Interviewer: The target is a beta-propeller domain-containing protein from Streptosporangium fragile, possibly just one domain of it, and the binder is a nanobody.

Target sequence: DPHAFLYWAKTGTAVLPLTTRSDTEHAGGALVLKIDDFTITKTGTIAHPEFTFKQPRNTYSGPSSIVPDIRRSIVIGDSLWTVSDFGLKVSDMNTLADQAWIPFPETP

Starting nanobody: DVQLVESGGGLVQAGGSLGLSCAASGTDLGYDAVGWYRQAPGKQREMVATSIPRGITYYADSAKGRFTISRDNAKNTVYLQMNSLKPEDTAVYYCNYQKPKMSGGTDDYWGQGTQVTVSS

The two are predicted to dock like this:
Amino acid sequence: DPHAFLYWAKTGTAVLPLTTRSDTEHAGGALVLKIDDFTITKTGTIAHPEFTFKQPRNTYSGPSSIVPDIRRSIVIGDSLWTVSDFGLKVSDMNTLADQAWIPFPETP
Amino acid sequence: DVQLVESGGGLVQAGGSLGLSCAASGTDLGYDAVGWYRQAPGKQREMVATSIPRGITYYADSAKGRFTISRDNAKNTVYLQMNSLKPEDTAVYYCNYQKPKMSGGTDDYWGQGTQVTVSS
């Protein structure tokens, strides 16, 4: 989703959506990079809380875990806010330390 | 203090139907994954159906087409409608609620279970 890409020129911060899929998982998230002149370094990754489906054997053909895809990213103050279909996660823009998880309510 | 209380279990003949309910207290189910698991004697507990927010559901292969998970968030309750029951569905059925942790992973909460017995 091109709308999930963010470049914050003030700090040289780029946020790119990622999705990794396998037989047993769907792992959405965002890669956070720092861009300086001719250097690109990885700050880390951000992921929203996962849903897990405990399965003791091959009795279930779907994924055993799902981490939602990141739809949007925005900088507010010194924090990076990421949005999925299930909520907002607030992270420190420099360290990526978790600051808050704000889930969206289920619509009646 | 999260509590989950299952009800609706019982004895039913093969081909019959049964509706299970799980009422939650101490939490709000509407934000998180809730589901039904079952455990037959001598077997490991297995997922039957899971509901996550935005109306998204997942079913075990053995349950597809026969079982329907639903939730009523105003009543803080999750349901499992079981149709076309077979003796192989005989098990204790457990309600599961997964509360995500910001540090990663989830805290799992389980009810005490309700017995479903399907006679041939």

What is the site like?

Designer: It spans strands and loops, with target aromatics such as F51, F53 and F86 alongside charged residues such as K54 and D98. Numbering runs sequentially along each chain, without an antibody scheme. All structures and binding outcomes here are computed predictions, not laboratory measurements.

Interviewer: What does P100T/M102A in CDR3 do?

Designer: Binder P100 rests against target P49, and M102 against target D98, Q99 and A100. Predicted affinity is far lower, so the starting design remains the parent sequence, the running best on which each variant builds. The variant has no reliable placement. Lost packing may be responsible, but the two replacements cannot be separated.

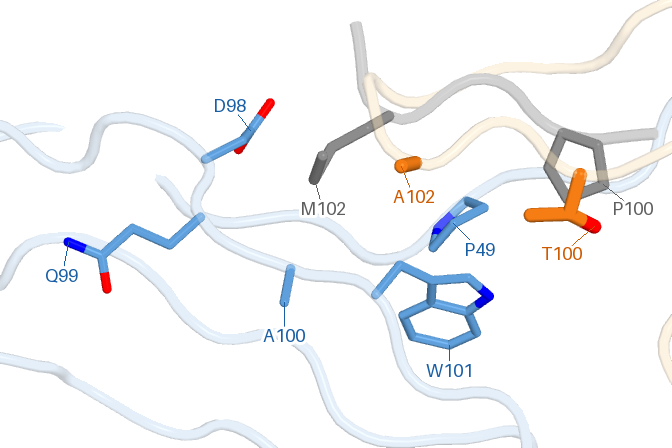
P100T/M102A is overlaid on the parent's pose near target P49 and D98 to W101, with old side chains gray, new ones orange and target residues blue. The close-ups each come from a single predicted structure, whose polar contacts are dashed; the description keeps to bonds found in a majority of the models.

Interviewer: And Y31F/Y58V/D108W?

Designer: Binder Y31 lies against target P103, F104 and P105, Y58 touches target F53 and I66, and D108 forms a salt bridge with target K54. The predicted effect is strongly negative, with no dependable pose. Tryptophan cannot keep the charge pair and valine has less reach than tyrosine, though any of the three could matter.

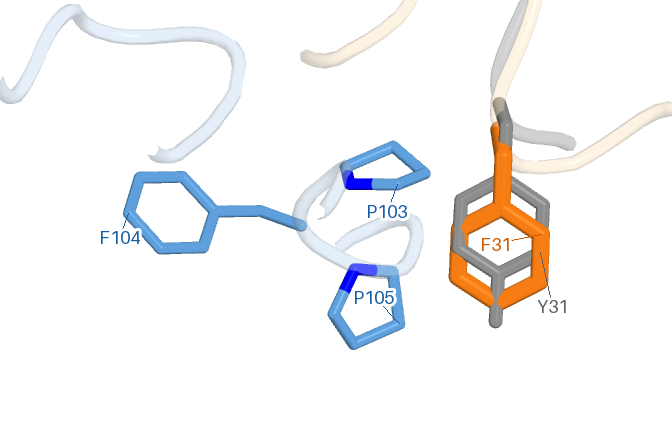
Y31F is shown beside target P103, F104 and P105.

Interviewer: What about I52L in CDR2?

Designer: Binder I52 sits against target F51 and F86. Leucine underperforms in silico, and the complex is uncertain. Since the two side chains are equal in size, the position of the branch probably matters against these rings.

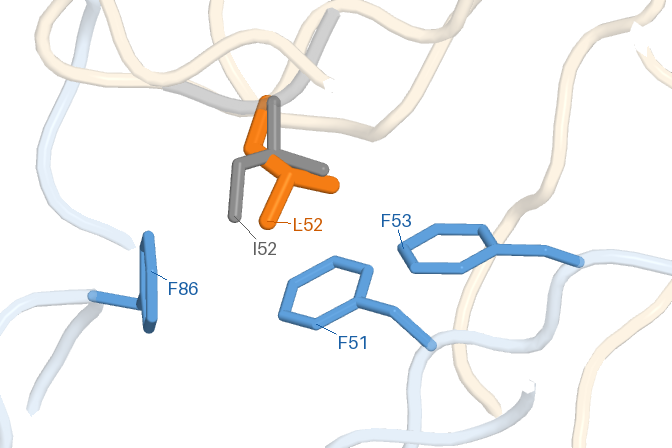
I52L appears with target F51, F53 and F86.

Interviewer: How does I52L/Q98E fare?

Designer: Besides that same isoleucine, it replaces binder Q98 in CDR3, which hydrogen-bonds to the backbone and side chain of target T52. Predicted affinity is lower than for the parent sequence, again without a trustworthy pose. Glutamate does not rescue the leucine, and its own effect is unclear.

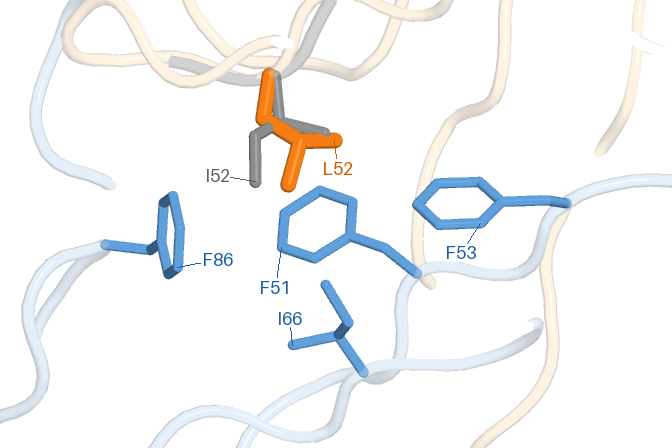
I52L is drawn among target F51, F53, I66 and F86.

Interviewer: What happens with A33F/S103K/D108N?

Designer: Binder A33 in CDR1 touches target F51, while in CDR3 S103 grazes target D98 and D108 pairs with target K54. The combination is predicted to diminish binding sharply. No clear pose emerges. Phenylalanine may crowd a space suited to alanine, and asparagine gives up the salt bridge, but neither is tested alone.

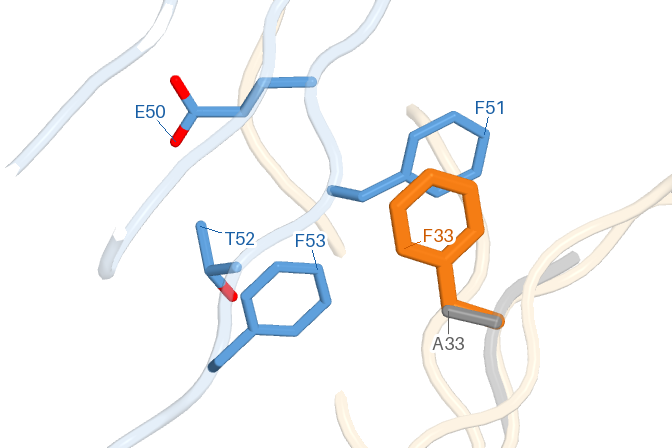
A33F is overlaid on the parent's pose beside target E50, F51, T52 and F53.

Interviewer: And Y58W?

Designer: Binder Y58 in CDR2 leans on target F53 and I66. The predicted effect is negative. Tryptophan keeps both contacts and adds target P63, so the contacts alone do not explain the result.

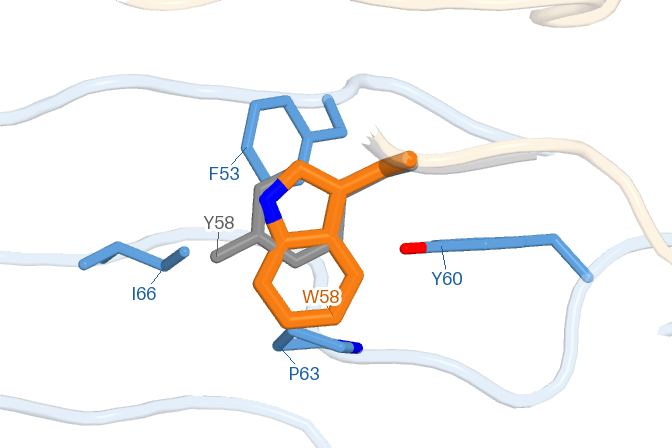
Y58W is shown with target F53, Y60, P63 and I66.

Interviewer: What does I52A/S103D do?

Designer: Binder I52 spans target F51 and F86, and S103 only brushes target D98. This variant underperforms in silico. Alanine keeps F51 but loses F86, while the aspartate's backbone hydrogen-bonds to D98. Other contacts shift too: binder Y31 trades target P103 for E106, and binder Q98 loses a hydrogen bond to target T52. Together with the leucine result, this suggests that position 52 needs both isoleucine's bulk and its shape, although S103D may contribute.

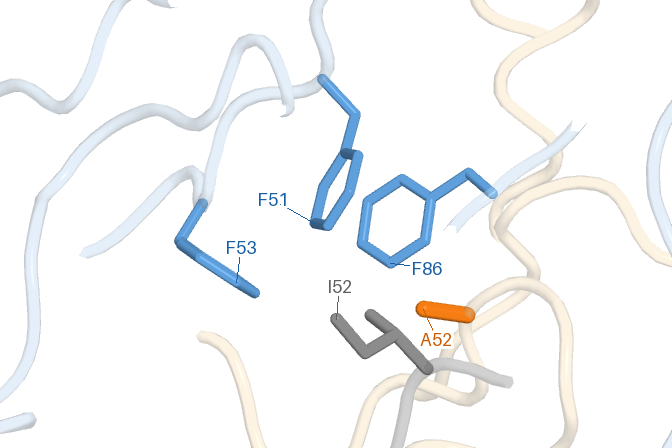
I52A appears beside target F51, F53 and F86.

Interviewer: How about P53Y/I56M?

Designer: In CDR2, binder P53 contacts target F51 and F86, and binder I56 also meets F86. Predicted affinity is lower, and the binder's placement is unresolved. The aromatic patch may prefer compact side chains, or the loop may depend on proline's rigidity.

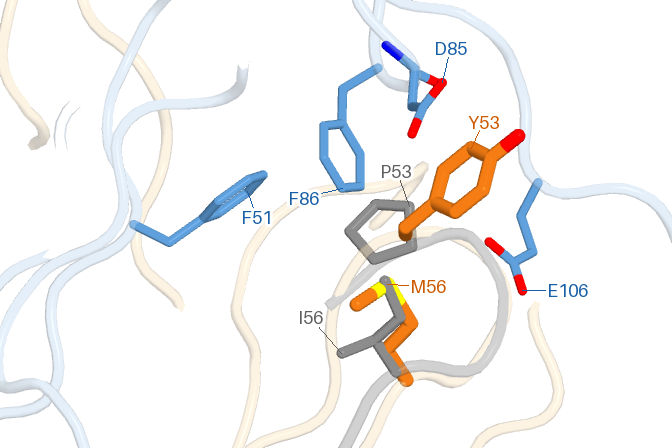
P53Y/I56M is overlaid on the parent's pose near target F51, D85, F86 and E106.

Interviewer: And Y31W in CDR1?

Designer: Binder Y31 lies along target P103, F104 and P105. This single replacement is predicted to diminish binding greatly, leaving no credible pose. The larger ring system may fit poorly against that proline-rich stretch.

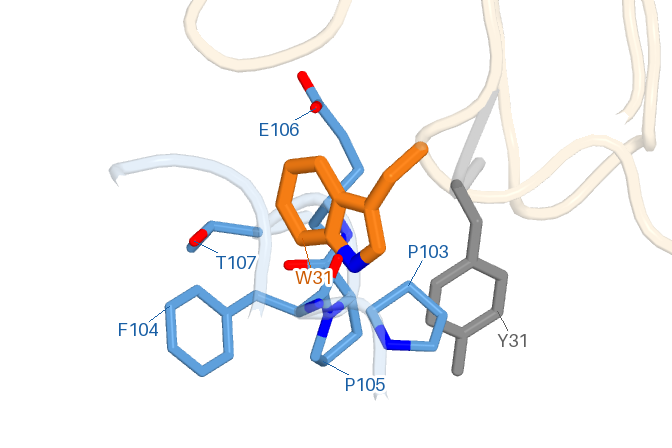
Y31W is overlaid on the parent's pose along target P103 to T107.

Interviewer: What happens with R54Q/M102I?

Designer: Binder R54 in CDR2 touches target D85 and F86, and its backbone hydrogen-bonds to target E106. Binder M102 covers target D98, Q99 and A100. Predicted affinity is higher, and this becomes the parent sequence.

Binder Q54 lets go of D85, keeps F86 and E106, and hydrogen-bonds to target T107. Binder I102 nestles against target K89, D98, A100 and W101, with its backbone bonded to K89. The backbone of binder G55 also gains a bond to E106. A compact hydrophobic side chain may seat CDR3 better on the strands, while glutamine may suit the polar tail, but the credit belongs to the pair.

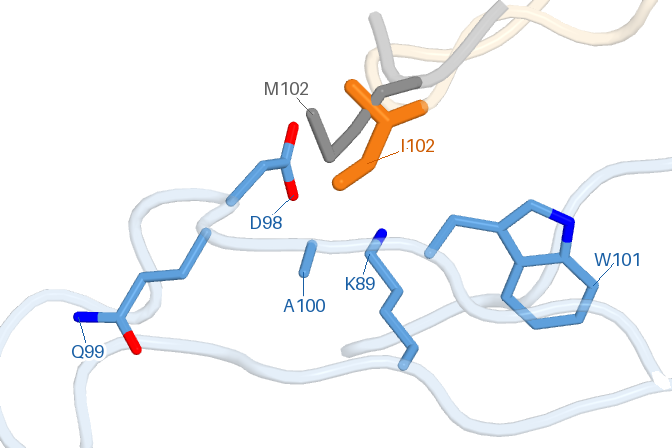
M102I is shown among target K89, D98, Q99, A100 and W101.

Interviewer: How does Y58E fare?

Designer: Binder Y58 now touches target F53, Y60 and I66. The variant underperforms the new parent sequence in silico. Glutamate keeps F53 and Y60 and hydrogen-bonds to the latter, but loses I66, and binder Q54 loses its bond to target T107. A charge probably suits this hydrophobic patch poorly. Given the tryptophan result, tyrosine's particular size and shape may count too.

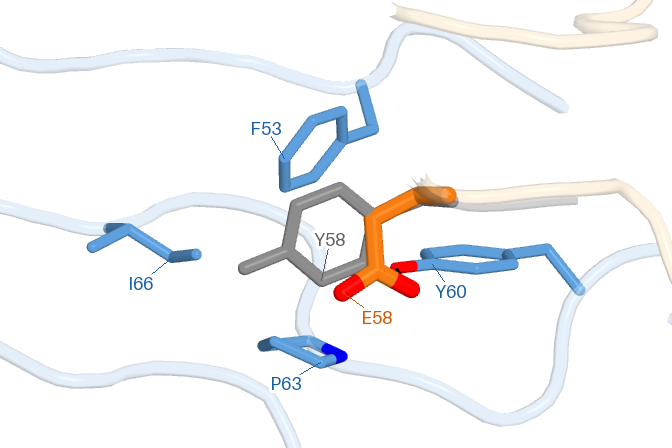
Y58E appears with target F53, Y60, P63 and I66.

Interviewer: And Y31M/Q54N/I102W?

Designer: Binder Y31 contacts target P103 to P105, Q54 engages target F86, E106 and T107, and I102 sits among target K89, D98, A100 and W101. Predicted affinity is far lower, with no convincing pose. Tryptophan may be too bulky at 102, but losing the ring at 31 or shortening the amide at 54 could also hurt.

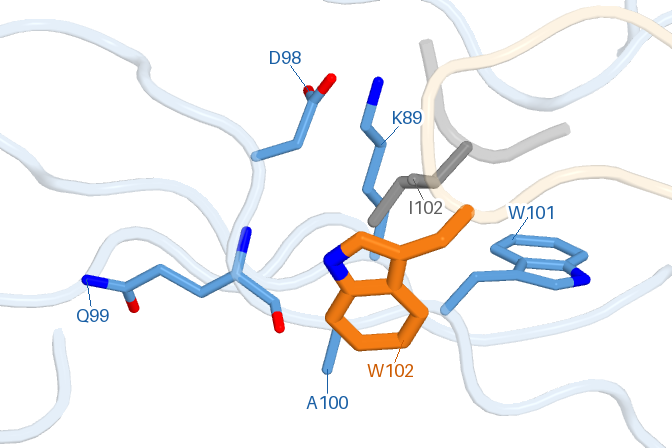
I102W is overlaid on the parent's pose near target K89 and D98 to W101.

Interviewer: What about Y31S?

Designer: This replaces the binder tyrosine resting on target P103, F104 and P105. The predicted effect is negative. Serine touches target E106 instead, and the hydrogen bonds from binder Q54 to target T107 and binder G55 to target E106 disappear. Since both serine and tryptophan fall short, a single aromatic ring seems to fit best.

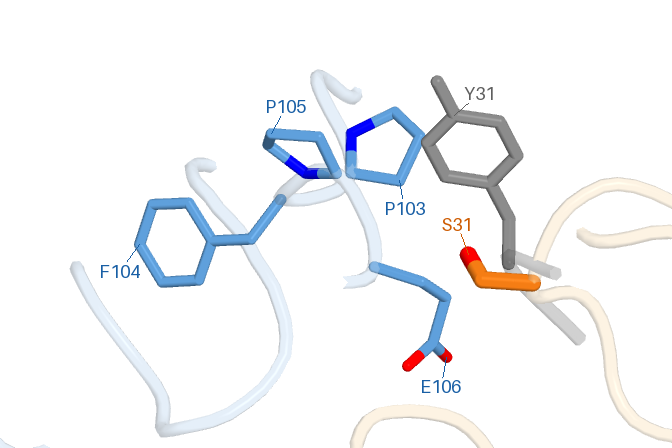
Y31S is drawn beside target P103, F104, P105 and E106.

Interviewer: What does D32N/G55R/K101R do?

Designer: Binder D32 in CDR1 and K101 in CDR3 make no lasting target contact, while G55 in CDR2 bonds through its backbone to target E106. The trio is predicted to boost binding and becomes the parent sequence.

Binder R55 keeps that bond and adds hydrogen bonds to the backbone of target T107 and P108, while N32 and R101 remain unengaged. Some contacts lapse, including binder Y58 with target Y60 and binder D61 with target T59. Arginine's reach to the target's tail is a plausible cause, although the other replacements could act indirectly.

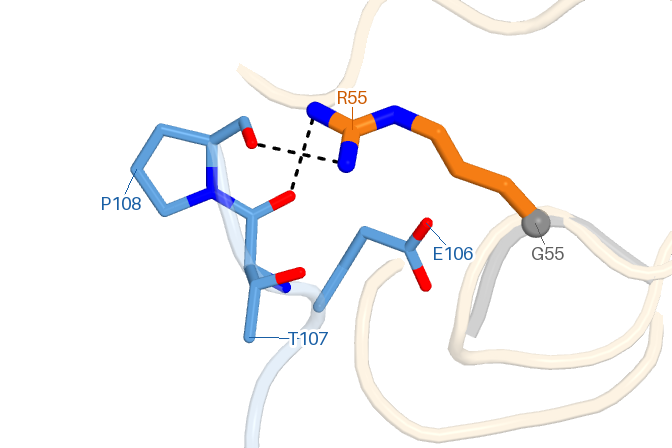
G55R is shown with target E106, T107 and P108.

Interviewer: How about P100A?

Designer: Binder P100 rests against target P49. The variant outperforms the parent sequence in silico and takes its place. Alanine still touches P49. Binder Y58 regains target Y60, and binder D61 and I102 make backbone hydrogen bonds to target T59 and K89, respectively. Meanwhile, binder Y31 loses target F104 and P105, and binder Q44 loses target P56.

A small residue without proline's constraint may let CDR3 settle better. The earlier P100T also removes proline, but it introduces a branched side chain and comes with M102A.

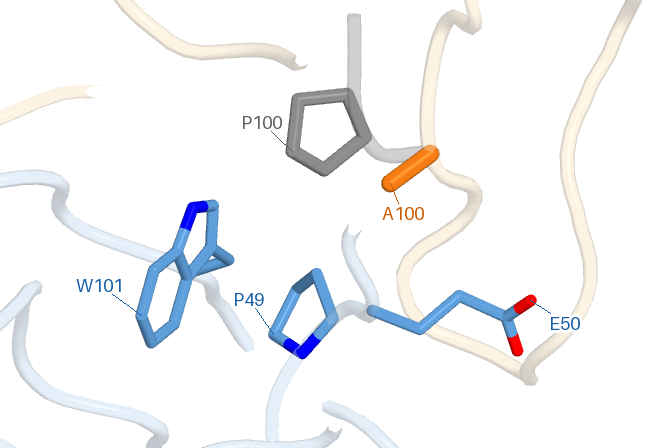
P100A appears near target P49, E50 and W101.

Interviewer: And I102D?

Designer: Binder I102 contacts target K89, D98, A100 and W101, with a backbone bond to K89. The predicted effect is strongly negative, and no reliable complex emerges. Aspartate removes hydrophobic surface and may be repelled by target D98, costs that the nearby lysine apparently cannot offset.

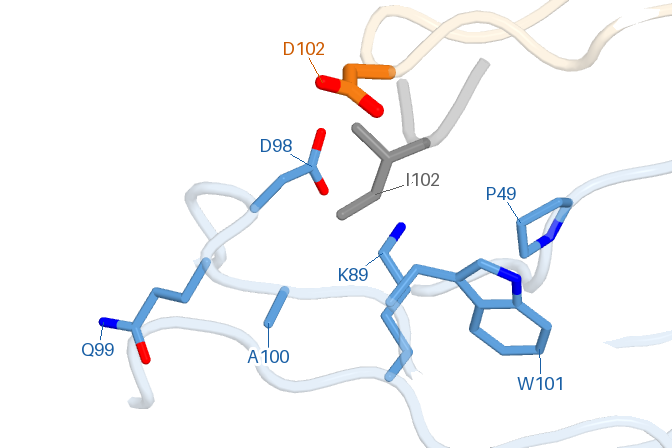
I102D is overlaid on the parent's pose near target P49, K89 and D98 to W101.

Interviewer: Which design comes out best overall?

Designer: The one carrying D32N/R54Q/G55R/P100A/K101R/M102I. Its predicted affinity is far higher than the starting design's, and its interface is modelled with confidence.

Final sequence: DVQLVESGGGLVQAGGSLGLSCAASGTDLGYNAVGWYRQAPGKQREMVATSIPQRITYYADSAKGRFTISRDNAKNTVYLQMNSLKPEDTAVYYCNYQKARISGGTDDYWGQGTQVTVSS

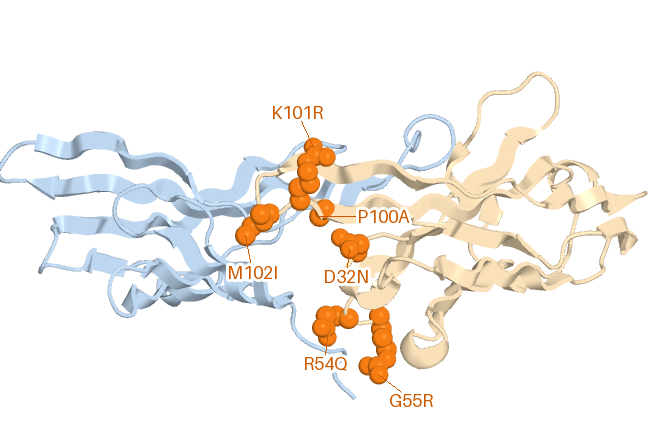
The whole final complex shows the target in pale blue and the binder in pale orange, with side chains that differ from the start as orange spheres.

Interviewer: What does this target want from a binder?

Designer: The predictions favor closely fitted hydrophobic side chains on its aromatic surface. Binder A33, I52, P53 and I56 cover target F51 and F86, and binder Y58 meets target F53, Y60, P63 and I66. Tyrosine is also preferred at binder position 31, beside target P103.

In CDR3, they favor a small alanine at 100 and a branched hydrophobic isoleucine at 102, with D108 kept opposite target K54. Toward the target's tail, they favor hydrogen-bond donors with reach, glutamine at binder 54 and arginine at 55. Single replacements support the choices at 31, 52, 58, 100 and 102, while the others rest on combined changes and modelled contacts.

The predictions argue against tryptophan at 31 or 58, serine at 31, and negative charge at 58 or 102. Even leucine for isoleucine at 52 is disfavored, which suggests that shape matters here as well as hydrophobicity.